The target was a DUF2487 family protein from Ignavibacteriota.
Target sequence: MFEYPQTPLWKKLGIKEESVLMLVNPPENFIIDLGELPVGVSIQDNNAEFYDIAILFVENLDQLYEQFPSLTALIKPKNRLWVAWYKQSANIPTDVKFEKVQPLGLAEGLTDNKICALNNIWTALQFVIPVAKRKNYR
Starting nanobody, numbered in sequence from its first residue: DVQLQESGGGLVQAGGSLRLSCAASGSINSMIAIGWWRQAPGKEREFVARILNVSNIKLADSVKGRFTISIDSAENTLALQMNRLKPEDTAVYYCFALLDKLYWGQGTQVTVSS

In silico complex, binder last:
């Protein structure tokens, strides 16, 4: 029995043609995990002042609390902001888990939208501006 | 566990001002974040403002220039100064604090008449 092809990681993340993708603290081989990206995608680090999709990789809560607010300050209505942390099954010591990440997003005025495994080591939670709030953005 | 108690709500005419206060049972200076959400009847909760790490302020666009958020460390209270109030600001205002988890107050009603 053949398995159906899986949706590519970049598509699960919401990456599209011409997307600006910001990667903060990415693992060494993460770009390989993304696969073949759509036409016109650019990859930026945290020095950029704009993103369509951002992924913040954190190994501990100190990184999360230090770096997450600078990304939420840049978020616009159609943007997607992912926070990635170590999966429990990866057996890598960390104090980051869903129960720490999700409430921080709410405290920043965002809502969680979906969760996605990035690979065997990392999982990520997507934050967005709530639909009702989007009409108040300029 | 952190206990939060809002006060200062009430009825005010459009264009007026109110000052909300939130008393906390734990030290506000030890909290990762503290702030305000509001909920109007029949609507989802709406972010208003928060202070992160006692100094980093974020305000919703709808209240920028009208609302000010601050901490009074001596009184261990969070304040929300609301100026040039509009009927659209009518809501129950909830204080929240983030420490080991997210804590919420009971809410205080703000009603802005036209």
């Amino acid at each position: 029995m053949f398995e159906y092809p899986q949706t590519p990681l970049w598509k699960k993340l919401g990456i599209k043609e011409e997307s600006v993708l910001m990667l903060v603290n990415p693992p060494e081989n993460f770009i390989i995990d993304l696969g073949e990206l759509p036409v016109g995608v650019s990859i930026q680090d945290n020095n950029a002042e704009f993103y369509d999709i951002a992924i913040l990789f954190v190994e501990n809560l100190d990184q999360l609390y230090e770096q997450f607010p600078s990304l939420t300050a840049l978020i616009k209505p159609k943007n997607r902001l992912w926070v990635a942390w170590y999966k429990q099954s990866a057996n890598i010591p960390t104090d980051v888990k869903f129960e720490k990440v999700q409430p921080l997003g709410l405290a920043e005025g965002l809502t969680d939208n979906k969760i996605c495994a990035l690979n065997n080591i990392w999982t990520a939670l997507q934050f967005v501006i709530p639909v009702a709030k989007r009409k108040n953005y300029r | 566990d952190v206990q939060l108690q809002e006060s200062g709500g009430g009825l005010v005419q459009a264009g007026g001002s109110l000052r909300l206060s939130c008393a906390a049972s734990g030290s506000i200076n030890s909290m990762i974040a503290i702030g305000w959400w509001r909920q109007a009847p029949g609507k989802e909760r709406e972010f208003v403002a928060r202070i992160l790490n006692v100094s980093n302020i974020k305000l919703a666009d709808s209240v920028k220039g009208r609302f000010t958020i601050s901490i009074d460390s001596a009184e261990n209270t969070l304040a929300l100064q609301m100026n040039r109030l509009k009927p659209e600001d009518t809501a129950v205002y909830y204080c929240f604090a983030l420490l080991d988890k997210l804590y919420w107050g009971q809410g205080t009603q703000v009603t802005v008449s036209s």
The structures and binding effects described here were all computed; none was measured.

Trial 1 made the changes F96I/L102F, with the starting design as the template. The pair was predicted to bind far more weakly, and the template stayed as it was. Both residues sit in the binder's CDR3. In the template, F96 lay against the target's A107 and L102 against its L106. With the changes in place, neither side chain could be placed with confidence. Isoleucine is greasy but has no aromatic ring, which may have cost contact at 96, though the pair leaves the blame open.

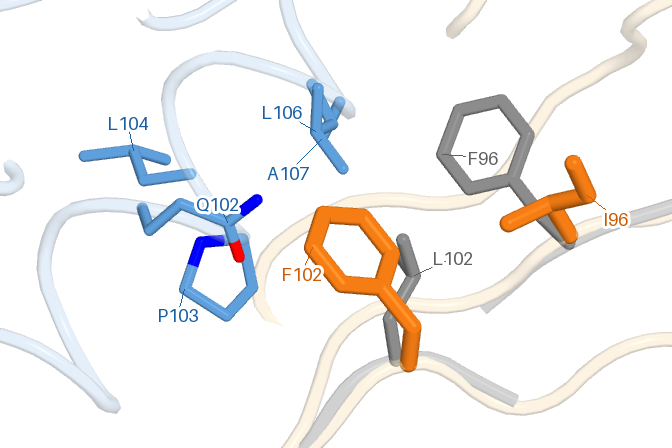
Close-up of F96I/L102F laid onto the earlier design's pose, with the old side chains in gray, the new ones in orange and target residues, including P103, L106 and A107, in blue. The close-ups each come from a single predicted structure, whose polar contacts are dashed; the text goes by what most predictions agree on, which may be fewer bonds.

Trial 2 tested D100E/L102Y, again in CDR3, and a large loss in binding was predicted. The template was kept. Binder D100 had only grazed the target's K100, while L102 rested on L106. The model gave no trustworthy position for either new residue. Tyrosine brings a polar hydroxyl to a spot where leucine had met a greasy neighbor, a plausible source of trouble, but this trial could not separate it from D100E.

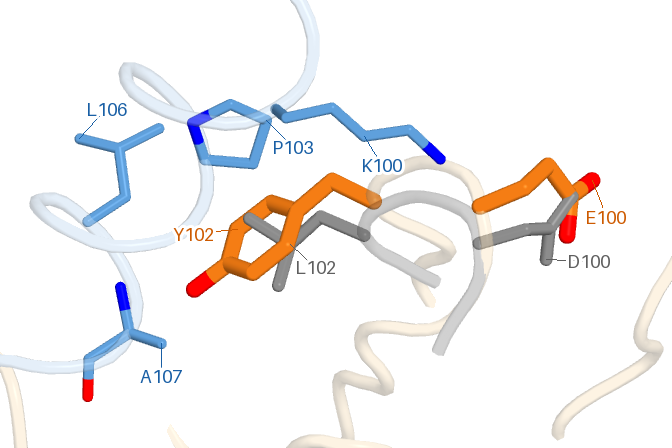
Close-up of D100E/L102Y near target residues K100, P103, L106 and A107.

Trial 3 combined N53R in CDR2 with D100E in CDR3. The variant was predicted to bind more tightly and became the new template. N53 had made no lasting contact with the target; R53 lay along the target's Y65. E100 still only brushed the target's K100, much as D100 had. The longer arginine probably gained by reaching a surface that asparagine missed. D100E was at least tolerated here, which makes L102Y the likelier problem in trial 2.

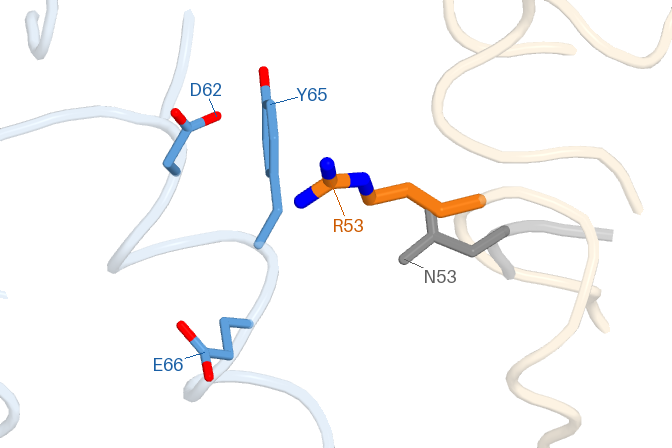
Close-up of N53R near target residues D62, Y65 and E66.

Trial 4 paired R53T with F96Q. The two together were predicted to be harmful, a plain loss rather than a large one, so the template did not change. T53 lost the contact that R53 had made with the target's Y65, and Q96 kept only a slight touch on A107, where F96 had sat firmly. A shorter side chain at 53 and a polar one at 96 would each be expected to give up contact, and the trial does not say which mattered more.

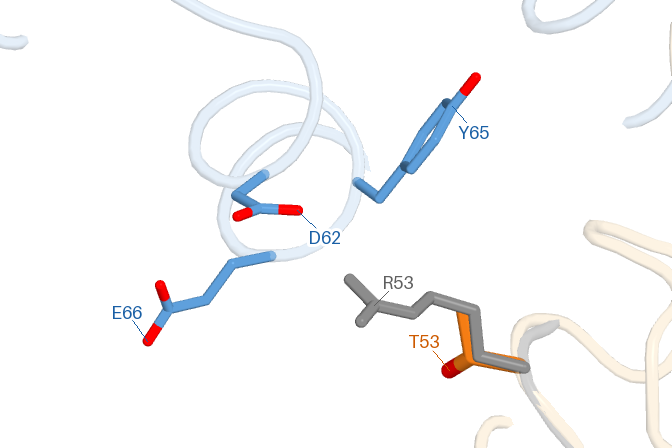
Close-up of R53T near target residues D62, Y65 and E66.

Trial 5 made the changes R53K/F96R. The prediction was a much weaker binder, and the template was retained. Before the changes, R53 touched the target's Y65 and F96 touched A107; afterward, neither new side chain had a reliable position. Lysine keeps the positive charge at 53, so loss of charge there cannot be the explanation. At 96, a charged arginine in place of a greasy ring is a likely cost, though unproven.

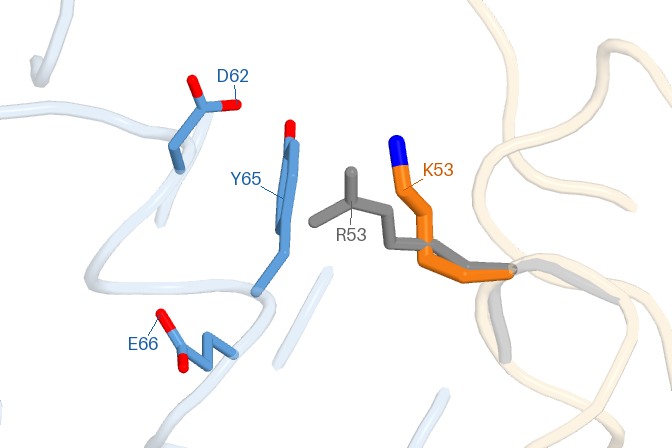
Close-up of R53K laid onto the earlier design's pose, near target residues D62, Y65 and E66.

Trial 6 took R53G together with S55T, both in CDR2. It was predicted to bind more weakly, and the template stood. G53 has no side chain, and the contact with the target's Y65 disappeared. Position 55 had no steady contact with the target as either serine or threonine. The visible loss was therefore all at 53, which points to R53G as the costly half without proving it.

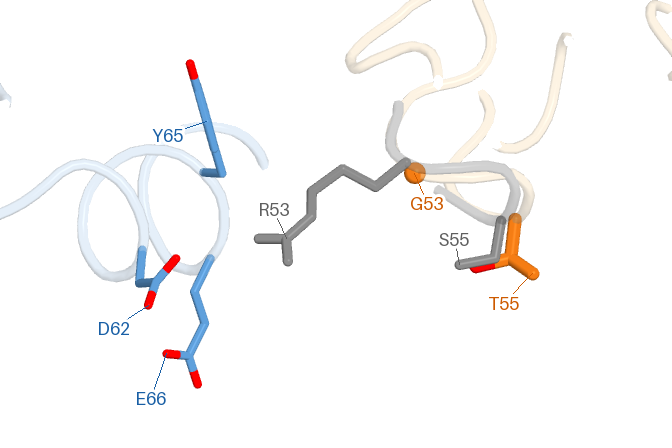
Close-up of R53G/S55T near target residues D62, Y65 and E66.

Trial 7 joined L52W in CDR2 to L102F in CDR3. A gain in binding was predicted, and the variant became the template. L52 had touched only the target's P69. W52 covered Y65, F68, P69 and E108, and its side chain also hydrogen-bonded to the backbone of Y65. F102 reached P103 and A107 as well as L106. There was a price: R53 came away from Y65, and binder L98 lost its contacts with the target's P103 and L104. The larger aromatic side chains probably paid for this by covering more greasy surface. L102F had also been in trial 1, so its failure there may have owed more to F96I.

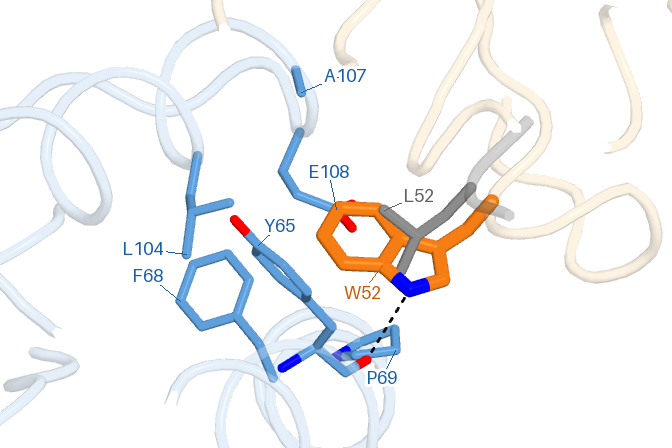
Close-up of L52W near target residues Y65, F68, P69, L104, A107 and E108.

Trial 8 introduced R50H in CDR2 and F96W in CDR3. Binding was predicted to become far weaker, and the variant was dropped. R50 had formed a salt bridge with the target's E108, and F96 had rested on A107. Neither replacement settled into a dependable position. Histidine is mostly uncharged at neutral pH, so it may have been a poor partner for the acidic E108; tryptophan is bulkier than phenylalanine and may not have fitted at 96.

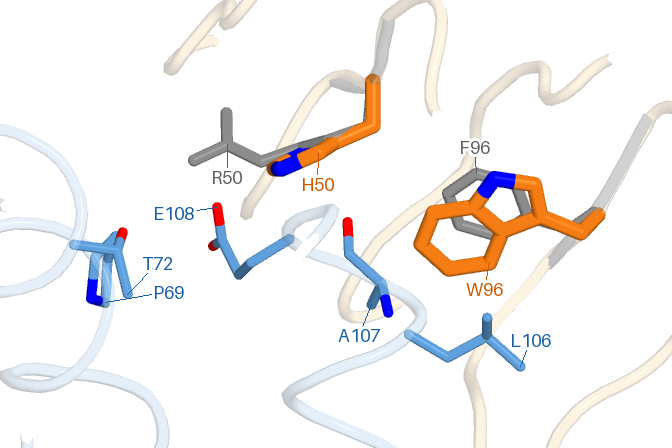
Close-up of R50H/F96W laid onto the earlier design's pose, near target residues P69, T72, L106, A107 and E108.

Trial 9 put A33L in CDR1 alongside R53K in CDR2. The combination was predicted to be strongly harmful, and the template was unchanged. A33 had made only light contact with the target's A107, and in this template R53 formed a salt bridge with E66. No confident placement came back for L33 or K53. Leucine is much larger than alanine, so crowding at 33 is one possible reason. R53K had now appeared in two large predicted losses, each time with a second change.

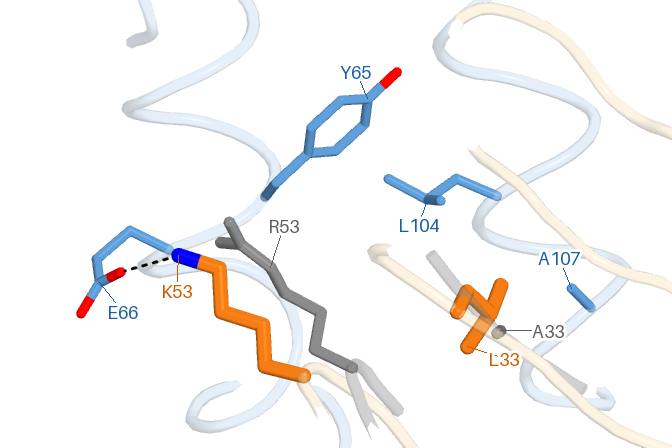
Close-up of A33L/R53K near target residues Y65, E66, L104 and A107.

Trial 10 tried R50H again, this time with F96I. The prediction was again a large loss, and the template was kept. The contacts at stake were the salt bridge from R50 to the target's E108 and the greasy contact of F96 with A107. Both new side chains were left without a convincing position. As in trial 8, weakening the positive charge opposite E108 is a reasonable explanation, but F96I had also been part of the failed pair in trial 1.

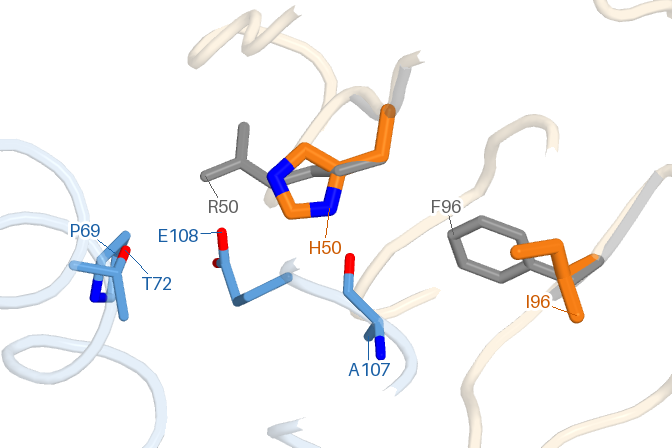
Close-up of R50H/F96I laid onto the earlier design's pose, near target residues P69, T72, A107 and E108.

Trial 11 made the changes R53Y/E100K. It was predicted to bind far more weakly and was not carried forward. In the template, R53 paired with the target's E66, while the backbone of binder E100 hydrogen-bonded to the target's K100. Neither Y53 nor the binder's new K100 could be placed with confidence. The second change set a lysine near a lysine of the target, and repulsion between like charges may have contributed. Tyrosine at 53 also gave up the charge that had met E66.

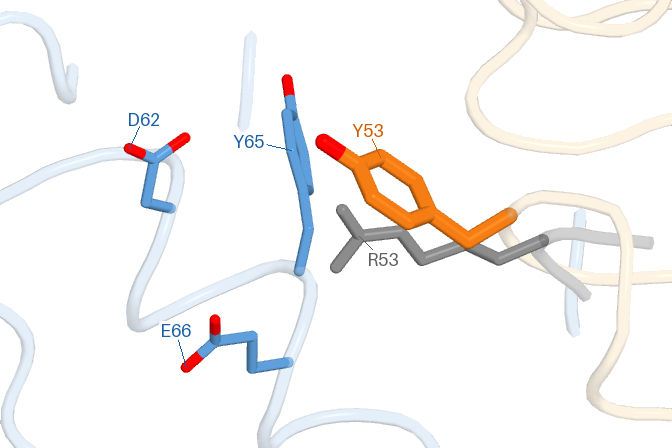
Close-up of R53Y near target residues D62, Y65 and E66.

Trial 12 paired R53A with E100R, and a much weaker binder was predicted. The template held. The same two contacts were in play: the salt bridge from R53 to the target's E66, and the backbone hydrogen bond from binder E100 to the target's K100. The model settled on no clear position for A53 or R100. Alanine is too short and uncharged to replace R53, and arginine at 100 again put positive charge near a positive residue, so either change could have done the damage.

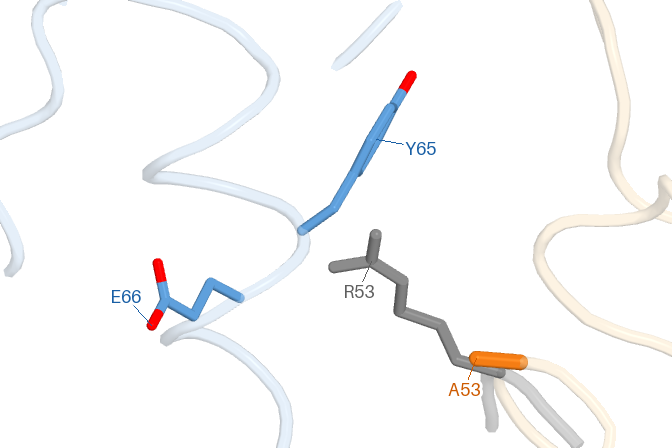
Close-up of R53A near target residues Y65 and E66.

Trial 13 changed two neighbors in CDR2, V54G/S55T. The pair was predicted to be helpful, and the variant became the new template. None of the four side chains involved, old or new, had a steady contact with the target. The one recorded gain was next door, where R53 again lay against the target's Y65. Glycine is the most flexible residue, so the loop may have relaxed to allow this, but the contacts do not really explain the gain. S55T had also been in trial 6, so it was not harmful in every setting.

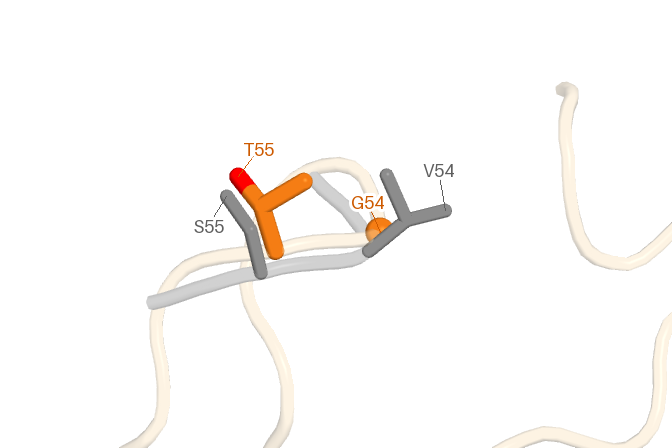
Close-up of V54G/S55T, where no target residue lies close enough to be drawn.

Trial 14 made the changes E100D/F102L in CDR3. Predicted binding was about the same, and the template was left in place. D100 gave up the backbone hydrogen bond to the target's K100 and merely skimmed it. L102 kept its contact with L106 but lost those F102 had made with P103 and A107. Both changes preserved the basic chemistry, acidic at 100 and greasy at 102, which may be why the lost contacts cost so little.

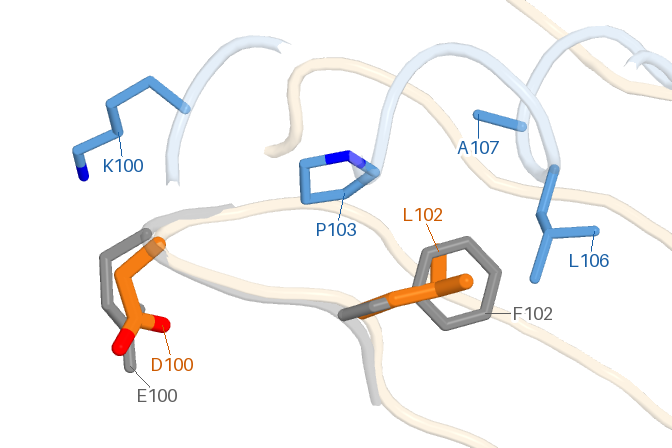
Close-up of E100D/F102L near target residues K100, P103, L106 and A107.

Trial 15 tested A33S with F102L. This pair was predicted to bind far more weakly, so the template remained. S33 touched the target's A107 as lightly as A33 had, and L102 made only faint contact with P103 and L106. Losses spread further: W37 no longer hydrogen-bonded to the backbone of L106, E46 lost its salt bridge with K133, and R53 left Y65. W52 did gain contact with L104. Since F102L had been harmless beside E100D, the polar serine at 33 is the likelier culprit, though this remains an inference.

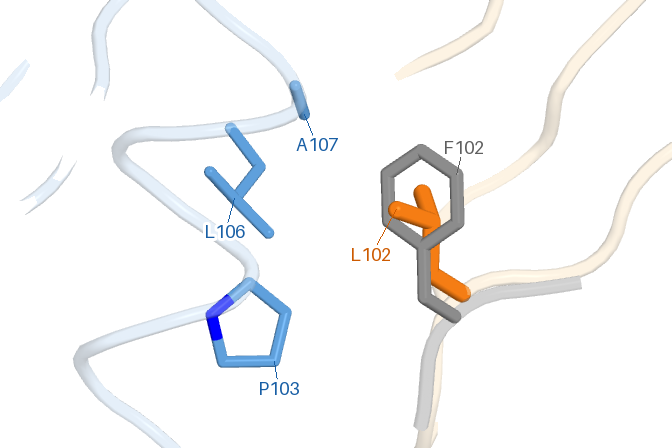
Close-up of F102L near target residues P103, L106 and A107.

Trial 16 combined A33V in CDR1 with L98F in CDR3. A large loss was predicted, and the template did not move. A33 had only a light contact with the target's A107, and L98 lay against P103. The prediction supplied no firm position for V33 or F98. Both new side chains are bulkier than the ones they replaced, so poor fit is a fair guess, but nothing here tells the two apart.

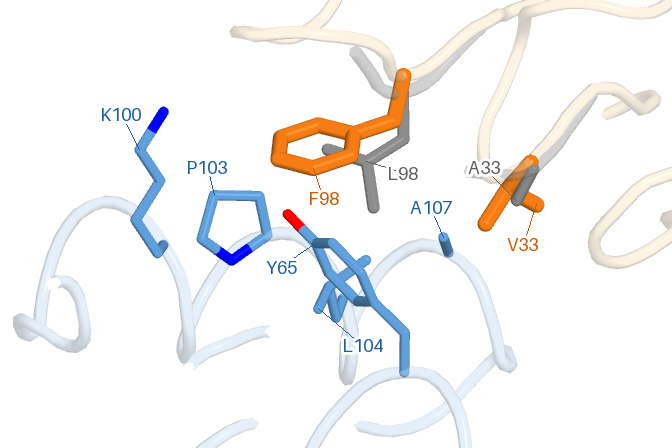
Close-up of A33V/L98F near target residues Y65, K100, P103, L104 and A107.

Trial 17 made two changes in CDR2, R50I/N56R. The result was predicted to be far weaker binding, and the template was kept. R50 had held its salt bridge with the target's E108, while N56 had little more than a passing contact with P69. Neither I50 nor R56 was placed reliably. Isoleucine has no charge to offer E108, which probably hurt; the effect of N56R alone is unknown.

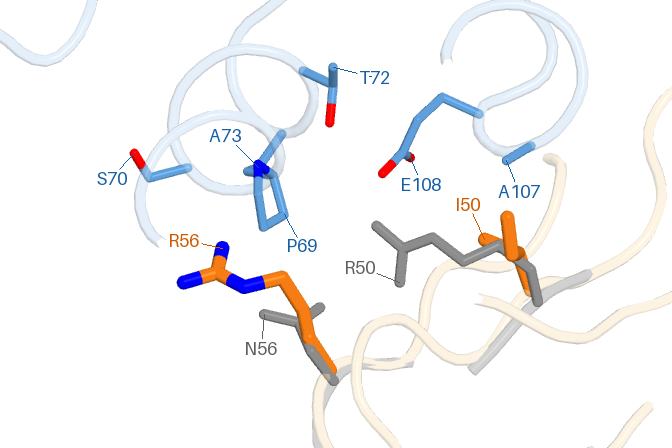
Close-up of R50I/N56R laid onto the earlier design's pose, near target residues P69, T72, A107 and E108.

Trial 18 joined I32F in CDR1 to F96Y in CDR3. It was predicted to be very harmful, and the template stayed. I32 had rested on the target's Y65 and F96 on A107; both new residues lacked a confident position. Tyrosine differs from phenylalanine only by a hydroxyl, so if F96Y was to blame, added polarity near A107 is the likely reason. I32F could equally have been at fault.

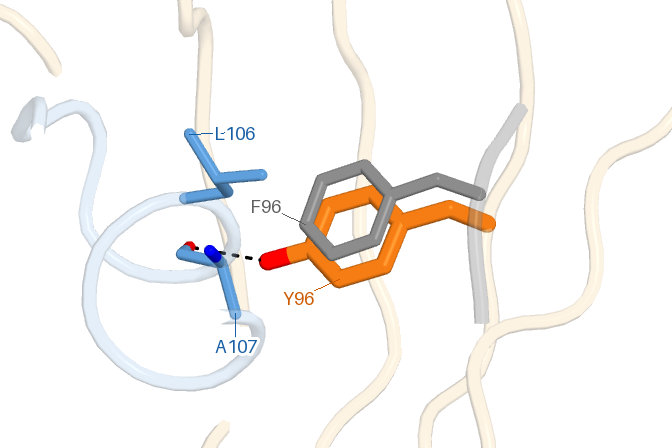
Close-up of F96Y near target residues L106 and A107.

The best design overall was the template set in trial 13. It differs from the start by L52W/N53R/V54G/S55T/D100E/L102F and was predicted to bind far more tightly.
Final design: DVQLQESGGGLVQAGGSLRLSCAASGSINSMIAIGWWRQAPGKEREFVARIWRGTNIKLADSVKGRFTISIDSAENTLALQMNRLKPEDTAVYYCFALLEKFYWGQGTQVTVSS

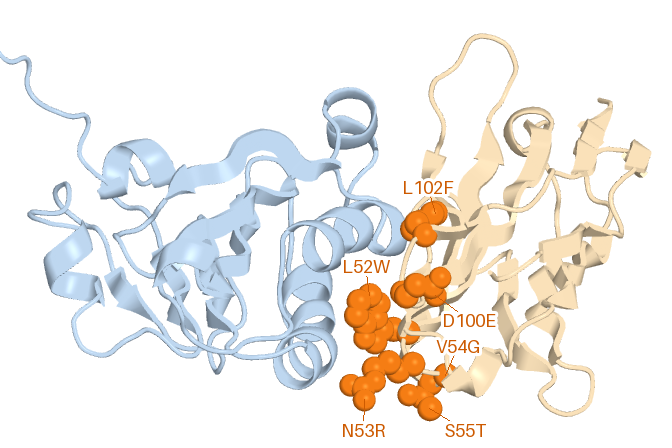
The whole final complex, with the target in pale blue, the binder in pale orange and the side chains that differ from the start as orange spheres.

The predictions favor a binder that meets this target with greasy, partly aromatic side chains framed by a few well-placed charges. Binder position 50 should be arginine, facing the target's E108; histidine and isoleucine both came with large predicted losses, always beside another change. K58 also met E108 and was never varied. Position 52 favors tryptophan, which spread over Y65, F68 and P69. Position 53 favors arginine, near Y65 and E66; every replacement tried came with a predicted loss, even lysine, so positive charge alone does not seem to be enough.

In CDR3, position 96 favors phenylalanine against A107. Isoleucine, glutamine, arginine, tryptophan and tyrosine all appeared in weaker pairs, though none was tested alone. Position 102 wants a greasy side chain near P103 and L106: phenylalanine or leucine could serve, while tyrosine is doubtful. Position 100 should stay acidic beside the target's K100, and lysine or arginine there is best avoided. Position 33 is safest as alanine, since serine, valine and leucine all came with large predicted losses. I32 and L98 are best kept, on the thinner evidence of one paired trial each. Finally, V54G/S55T suggests that loop residues with no contact of their own can still matter, for reasons the contacts leave mostly unexplained.